User: Here is a minibinder designed against the flagellar assembly protein FliW from Algihabitans. How does it sit on its target?

Target: MSTTAHALAETAPDQESVAPRTLVETRFGTFAFDANNSLLMPSGPLGFASYRQFGLANLPDPQLAAFKLLQSLDDIDVSFVLTPLELHPGLIDPLDIEAGAKAVGLNPTNLETLLIVTARSSPEGTSLSINLRAPILIDFESRTARQVVLGNPHYAVRHPITVAQDR

Starting design: MSELAEEILDRMEEVFRKYGGGNEELIRNHMRRFRRLVKEGDKRRLESFYDAFKLIIILMFGSSEDIEFLFSLFDEYLEELR

Predicted structure:
């Protein structure tokens, strides 16, 4: 579990901050966002280029500890569920992450890599998948994030996962 | 509101009550959003809501026969929209 991404999403650790809080009624409840748990996405998520201001929060249910909420601060109906790549070891070569970061001008030394989670229908029912091809890279020093399409075409857009209690 | 949309609302409430353990704020929020989107009649926004709803339900409750039935009602409803 990435400590940096977790700390940003979970709390506003700086009690001395006087930045205004924004209350958002998300699909997972009401969250408060401020400068300490907000991110700028200069180009937006893929398909959402006009959405640039986001909050990042941990989900409150302990069974969902492997997941984080990326919430638009401009539209309550635009949100993404993410999971840290760290919890899915061996799926993406770190050198491919580094190359993707450099291609978009992010400093690879302070990055957290998060993967978009989606629900996927199949004949067996509905299950979860993660997008290995287009991770979201977060630089917590600048509080900036970008979704990057990795150069290696072998990374799956819908890699299956399961939710487990010990995750 | 169509009969199918009302059925979807009833089934959503039942799923949240059965599996959600009294999470009333979450139930009310989803039902309010669905009602709003049905009134607006925007198929694209309804599809976006449904994609997120499926994710939330599976994340929180997993899959079951009554949950998959609710998803089938959503599929039918979206197919009826132009």
């Amino acid at each position: 579990m990435s400590t940096t991404a977790h700390a940003l999403a979970e709390t506003a650790p700086d009690q001395e901050s006087v930045a205004p809080r924004t209350l958002v009624e998300t699909r997972f409840g009401t969250f408060a966002f401020d400068a300490n748990n907000s991110l700028l996405m200069p180009s937006g998520p893929l398909g959402f280029a006009s959405y640039r201001q986001f909050g990042l929060a941990n989900l409150p249910d302990p069974q969902l500890a492997a997941f984080k909420l990326l919430q638009s601060l401009d539209d309550i109906d635009v949100s993404f569920v993410l999971t840290p790549l760290e919890l899915h070891p061996g799926l993406i070569d770190p050198l491919d992450i580094e190359a993707g970061a450099k291609a978009v001008g992010l400093n690879p030394t302070n990055l957290e890599t998060l993967l978009i989670v989606t629900a996927r229908s199949s004949p067996e029912g509905t299950s979860l998948s993660i997008n290995l091809r287009a991770p979201i890279l977060i630089d917590f020093e600048s509080r900036t994030a970008r979704q990057v399409v990795l150069g290696n075409p072998h990374y799956a857009v819908r890699h299956p996962i399961t939710v487990a209690q010990d995750r | 509101m169509s009969e199918l949309a009302e059925e979807i609302l009833d089934r959503m409430e039942e799923v949240f009550r059965k599996y959600g353990g009294g999470n009333e704020e979450l139930i009310r929020n989803h039902m309010r959003r669905f009602r709003r989107l049905v009134k607006e009649g925007d198929k694209r926004r309804l599809e976006s809501f449904y994609d997120a709803f499926k994710l939330i339900i599976i994340l929180m409750f997993g899959s079951s026969e009554d949950i998959e039935f609710l998803f089938s009602l959503f599929d039918e409803y979206l197919e009826e929209l132009r």

Advisor: The binder's helix 3 lays Leu55, Ile56, Ile58 and Leu59 across a hydrophobic surface that includes the target's Phe28, Phe67, Val81 and Leu128. Helix 2 makes polar contacts around the target's Glu25, Thr26 and Asp77, while Glu68 and Phe71 of helix 4 meet the target's Thr126. All structures and binding outcomes here are in silico predictions, not measurements.

User: What happens with the binder mutations Arg33Trp, Phe49Leu and Leu55Arg?

Advisor: Arg33 forms a salt bridge with the target's Asp77, Phe49 grazes its Arg27, and Leu55 rests on its Val81, Val117 and Thr118. This candidate greatly underperforms the start in silico, with no reliable pose. Burying a charge at position 55 is a plausible cause, though it is not isolated.

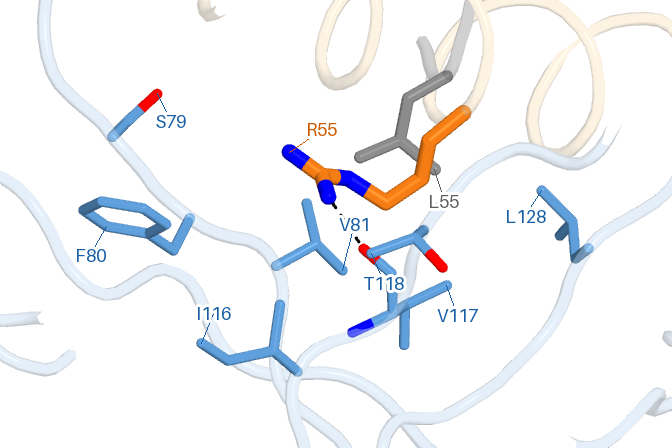
Leu55Arg near the target's Val81, Val117 and Thr118, with the old side chain gray, the new one orange and target residues blue. Here and below, any dashes link polar atoms that lie close in one sampled model; only those that persist from model to model count as bonds in the text.

User: What about Ile56Glu with Leu59Phe?

Advisor: Ile56 touches the target's Arg27 and Phe28, and binder Leu59 its Phe67, Val81 and Leu128. In silico, the pair underperforms the start. Glu56 keeps the same neighbours, while Phe59 meets the target's Leu59, Leu64 and Phe67. A carboxylate may suit this greasy surface poorly, or the ring may be too bulky.

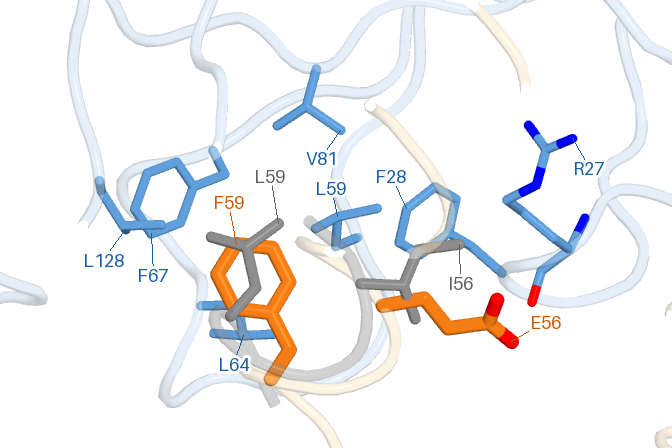
Leu59Phe and Ile56Glu beside the target's Arg27, Phe28, Leu64 and Phe67.

User: And Arg36Lys?

Advisor: Arg36, in helix 2, pairs with the target's Asp77. Lysine underperforms arginine here in silico. It keeps the charge but finds no lasting partner, suggesting that the salt bridge needs arginine's reach or its broad guanidinium group.

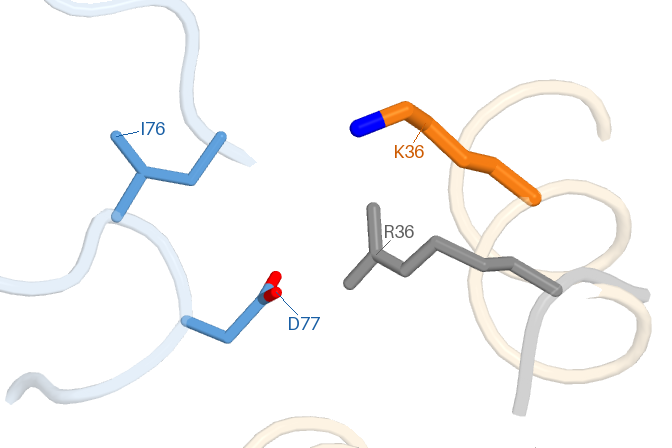
Arg36Lys near the target's Ile76 and Asp77.

User: How do Asn29Gln, His30Lys and Ile58Met fare?

Advisor: In helix 2, Asn29 hydrogen-bonds to the target's Thr26 backbone and His30 leans on its Arg27. Ile58 touches the target's Thr126 and Leu128. This candidate outperforms the start in silico and becomes the current lead.

The pose shifts: Gln29 only brushes the target's Gly29, Lys30 bonds to its Arg27 backbone, and Met58 keeps isoleucine's partners. Binder Asn23 gains a hydrogen bond to the target's Asp61, and the two chains' Glu25 residues move apart. Less charge repulsion or methionine's flexibility may help, but no single mutation can take the credit.

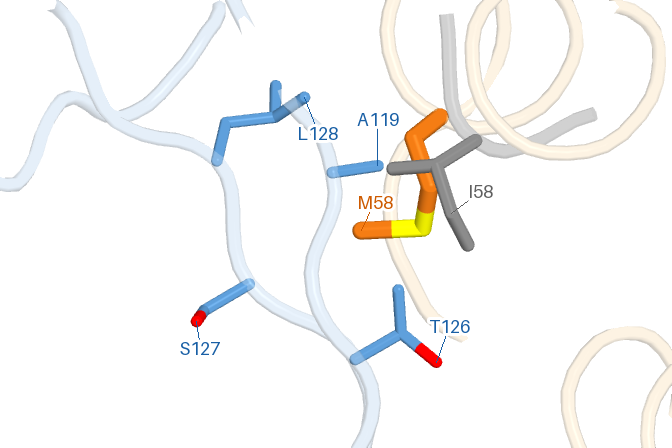
Ile58Met beside the target's Thr126 and Leu128.

User: What do Arg33Leu and Lys54Trp do to that lead?

Advisor: Arg33 now hydrogen-bonds to the target's Thr26 backbone. Lys54, in helix 3, bonds to the target's Ser121 and lies against its Ala119 and Thr126. The candidate underperforms in silico by a wide margin and cannot be placed confidently. Losing both polar side chains could explain that, as could tryptophan's bulk.

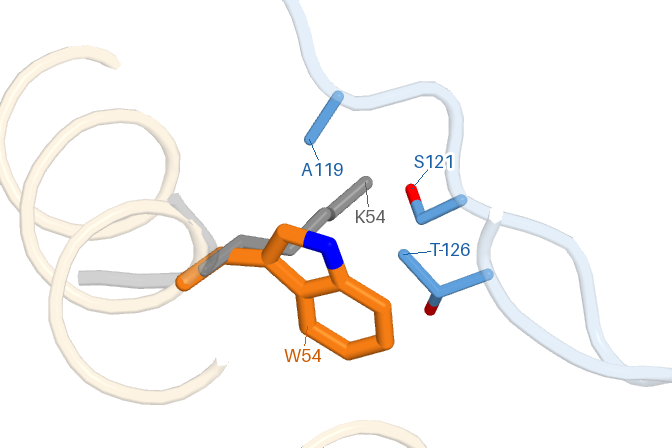
Lys54Trp near the target's Ala119, Ser121 and Thr126.

User: And Leu4Lys, Ile8Val and Met60Leu?

Advisor: Leu4 and Ile8, in helix 1, make no consistent target contact. Met60, in helix 3, touches the target's Asp61 and Leu64, with a backbone hydrogen bond to its Gln63. In silico the trio underperforms the current lead severely, leaving no dependable pose. The helix 1 mutations might loosen the binder's own fold, or leucine might fit position 60 poorly.

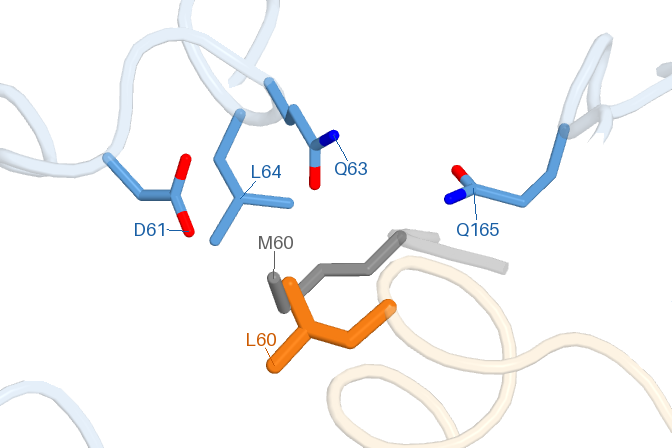
Met60Leu beside the target's Asp61, Gln63 and Leu64.

User: What about Arg44Ala, Ala52Ile and Met58Asn?

Advisor: Along helix 3, Arg44 pairs with the target's Asp77, Ala52 sits against its Arg27 and Phe28, and Met58 covers its Thr126 and Leu128. These mutations underperform heavily in silico, and the pose is uncertain. A lost salt bridge, crowding at 52 and a polar amide at 58 are all possible causes.

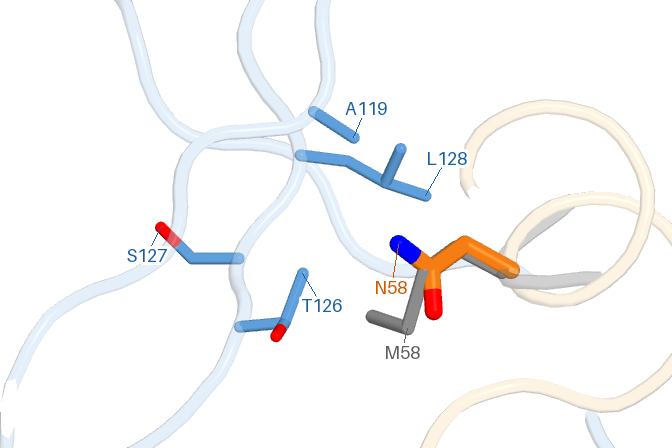
Met58Asn, laid onto the earlier design's pose, near the target's Thr126 and Leu128.

User: How about Ala52Trp, Met58Gln and Ser63Gln?

Advisor: Ala52 and Met58 start with those same contacts, and Ser63, in a loop, skims the target's Thr126. The candidate greatly underperforms the current lead in silico. No convincing complex emerges, perhaps because tryptophan overfills alanine's space or glutamine weakens the hydrophobic packing at 58.

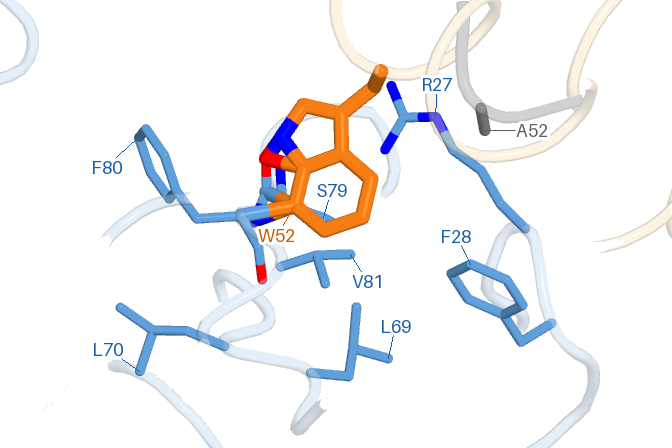
Ala52Trp near the target's Arg27, Phe28 and Val81.

User: What comes of Met58Val with Leu59Thr?

Advisor: Both binder residues touch the target's Leu128, with Met58 also on its Thr126 and binder Leu59 on its Leu64 and Phe67. In silico, this pair underperforms by a large margin, without a trustworthy pose. Both replacements are shorter and beta-branched, which may cost reach and helix stability.

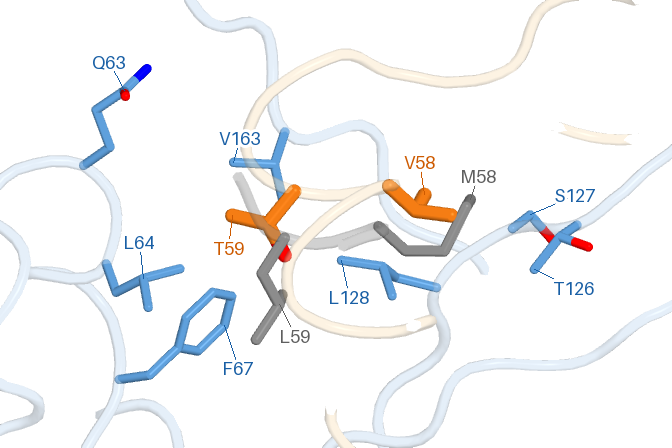
Leu59Thr and Met58Val beside the target's Leu64, Phe67, Thr126 and Leu128.

User: And Ala52Asp with Leu59Val?

Advisor: Ala52 adjoins the target's Arg27 and Phe28, and binder Leu59 its Leu64, Phe67 and Leu128. The combination underperforms sharply in silico. Asp52 does form a salt bridge with the target's Arg27, and Val59 meets its Phe28, Phe67 and Leu128, but hydrogen bonds to its Asp61 and Gln63 disappear. The new charge pair apparently cannot offset a poorer fit.

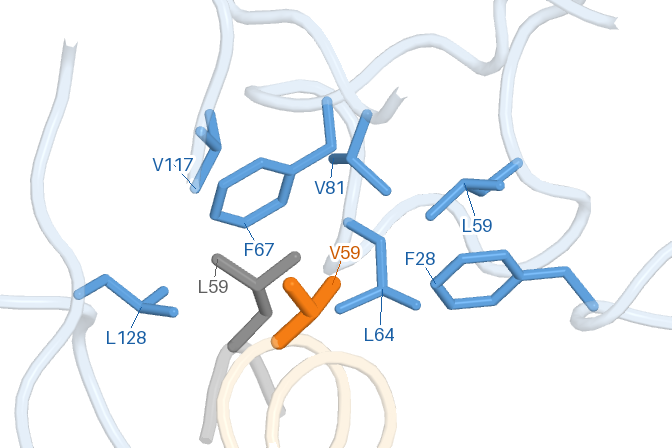
Leu59Val near the target's Phe28, Phe67 and Leu128.

User: What does Ile56Leu do?

Advisor: Ile56 rests on the target's Phe28. Leucine outperforms it in silico, so the mutation joins the current lead. Leu56 touches the same ring, while binder Ser48 gains a hydrogen bond to the target's Arg27 and binder Tyr19 reaches its Arg167. Leucine branches farther from the backbone, which may let helix 3 settle more comfortably.

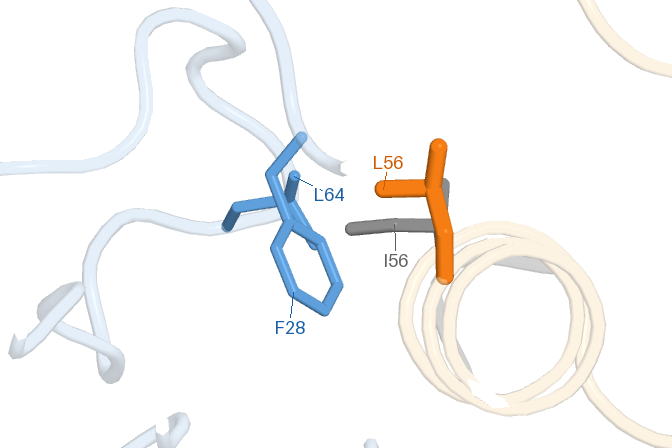
Ile56Leu beside the target's Phe28 and Leu64.

User: And Phe61Met?

Advisor: Phe61, in helix 3, only grazes the target's Gln63 and Gln165. Against the current lead, the candidate underperforms in silico. Met61 still brushes the target's Gln165, and binder Tyr19 loses its new contact. Such light contacts explain little; the ring may instead support the binder's own packing.

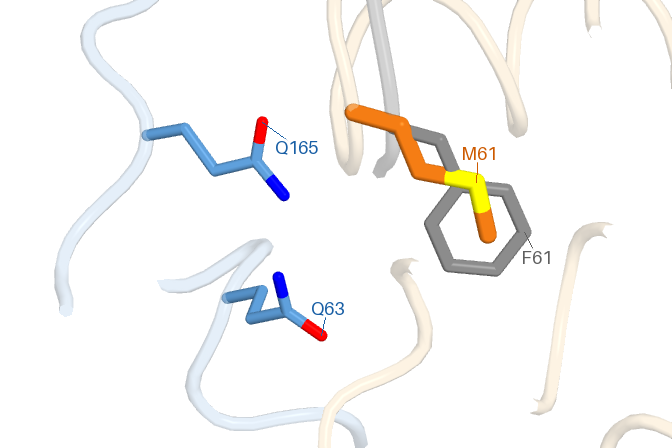
Phe61Met near the target's Gln63 and Gln165.

User: What about Leu59Val alone?

Advisor: Binder Leu59 now lies against the target's Phe67 and Leu128. Valine underperforms it greatly in silico. Val59 keeps both partners and adds the target's Leu64, so its contacts do not account for the drop. Leucine probably fills the space better or suits the helix more. This mutation could also explain the earlier result with Ala52Asp.

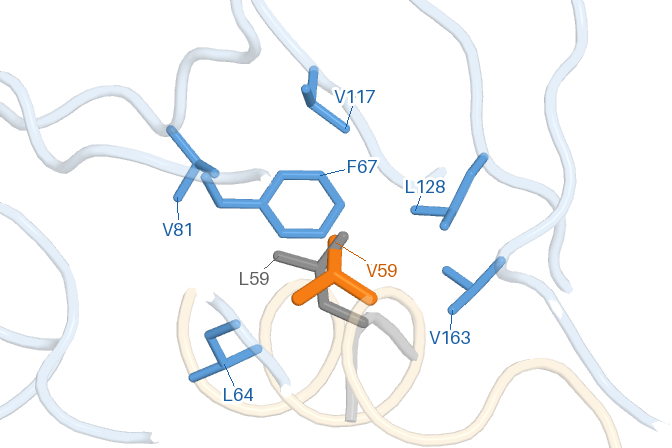
Leu59Val beside the target's Leu64, Phe67 and Leu128.

User: How do Ala52Phe, Leu55Phe and Leu56Pro fare?

Advisor: Ala52 and Leu56 flank the target's Phe28, and Leu55 covers its Val81, Thr118 and Ala119. In silico the set underperforms drastically, with no reliable placement. Proline likely disrupts helix 3, and two added rings may crowd the interface.

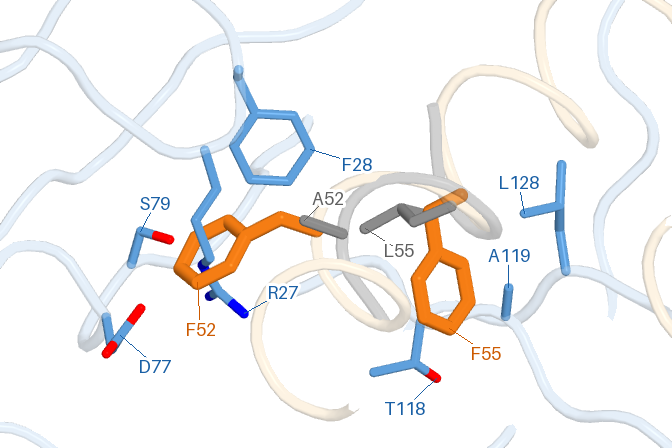
Leu55Phe and Ala52Phe, laid onto the earlier design's pose, near the target's Arg27, Phe28 and Thr118.

User: What about Asn23Arg with Asp51Glu?

Advisor: Asn23, in a loop, hydrogen-bonds to the target's Asp61, and Asp51, in helix 3, hardly reaches its Arg27. Together the mutations outperform the current lead in silico, and both carry forward. Arg23 and Glu51 each form a salt bridge with the respective partner. Longer side chains of complementary charge seem to close the gaps, though their separate contributions are unknown.

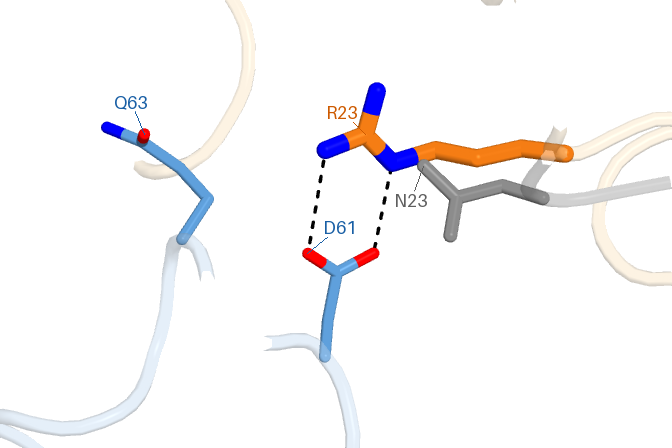
Asn23Arg near the target's Asp61 and Gln63.

User: And Leu26Met?

Advisor: Leu26, in helix 2, has no persistent target contact in this pose. The candidate is about level in silico, so the current lead stays. Met26 finds no partner either, which probably explains why a similar side chain is tolerated.

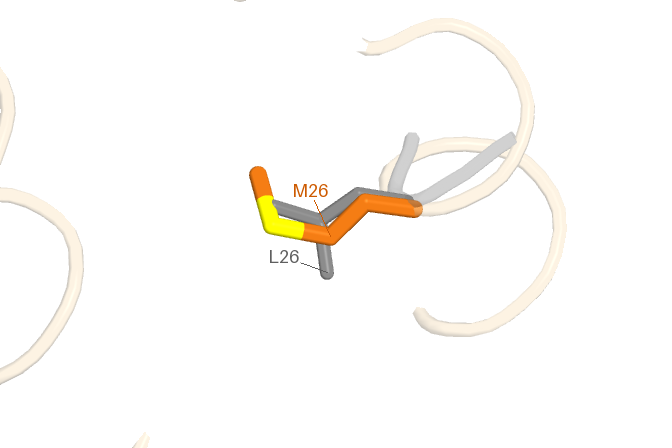
Leu26Met, with no target residue close enough to be drawn.

User: What happens with Ser48His and Leu56Lys?

Advisor: Ser48, in helix 3, hydrogen-bonds to the target's Arg27 and Asp77, and Leu56 touches its Phe28. This candidate strongly underperforms the current lead in silico. His48 still leans on the target's Asp77 but loses the hydrogen bonds, and Lys56 holds no stable contact. Either loss could be responsible.

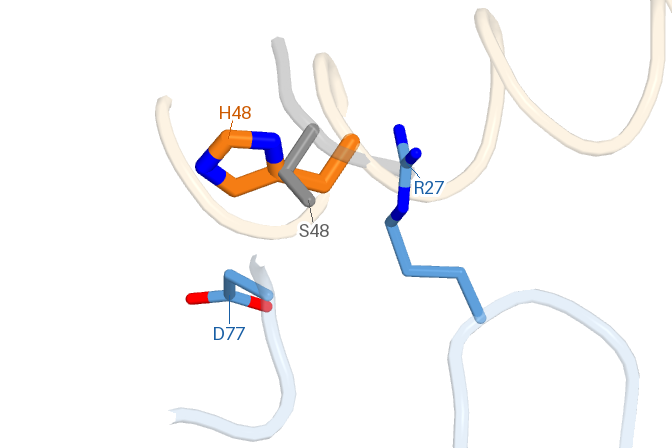
Ser48His beside the target's Arg27 and Asp77.

User: Which design comes out best overall?

Advisor: It carries Asn23Arg, Asn29Gln, His30Lys, Asp51Glu, Ile56Leu and Ile58Met. It far outperforms the start in silico, with a confidently predicted interface.

Final design: MSELAEEILDRMEEVFRKYGGGREELIRQKMRRFRRLVKEGDKRRLESFYEAFKLLIMLMFGSSEDIEFLFSLFDEYLEELR

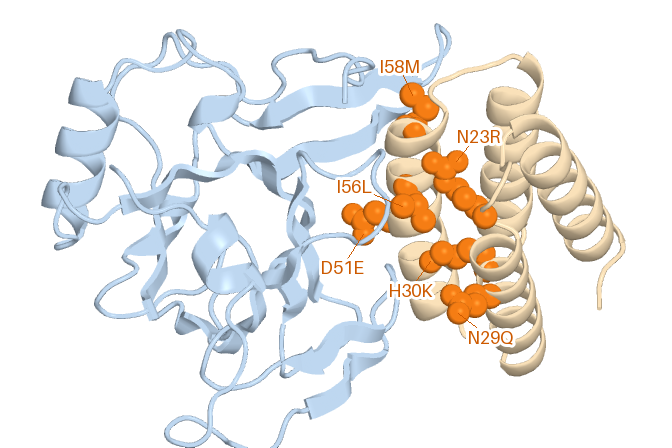
The final complex, with the target pale blue, the binder pale orange and side chains that differ from the start as orange spheres.

User: So what does FliW want from a binder?

Advisor: The predictions favor an aliphatic face on helix 3, with leucines at 55, 56 and 59 and methionines at 58 and 60, covering the target's Phe28, Leu64, Phe67, Val81 and Leu128. Single mutations support leucine over isoleucine at 56 and over valine at 59. Small alanine appears to suit 52, although its replacements all come with other mutations.

Around that face, they favor polar side chains that reach their partners: Arg23 to the target's Asp61, Arg45 to its Asp77, Glu51 to its Arg27, Ser48 to both of those last two, Lys30 to its Arg27 backbone and Lys54 to its Ser121. Binder Glu68 and Phe71 hold the target's Thr126, though neither is varied, and binder Arg36 and Phe61 are worth keeping. The predictions argue against charged or polar side chains in the hydrophobic face, bulky rings there and proline in helix 3, with the caution that this evidence comes from combined mutations.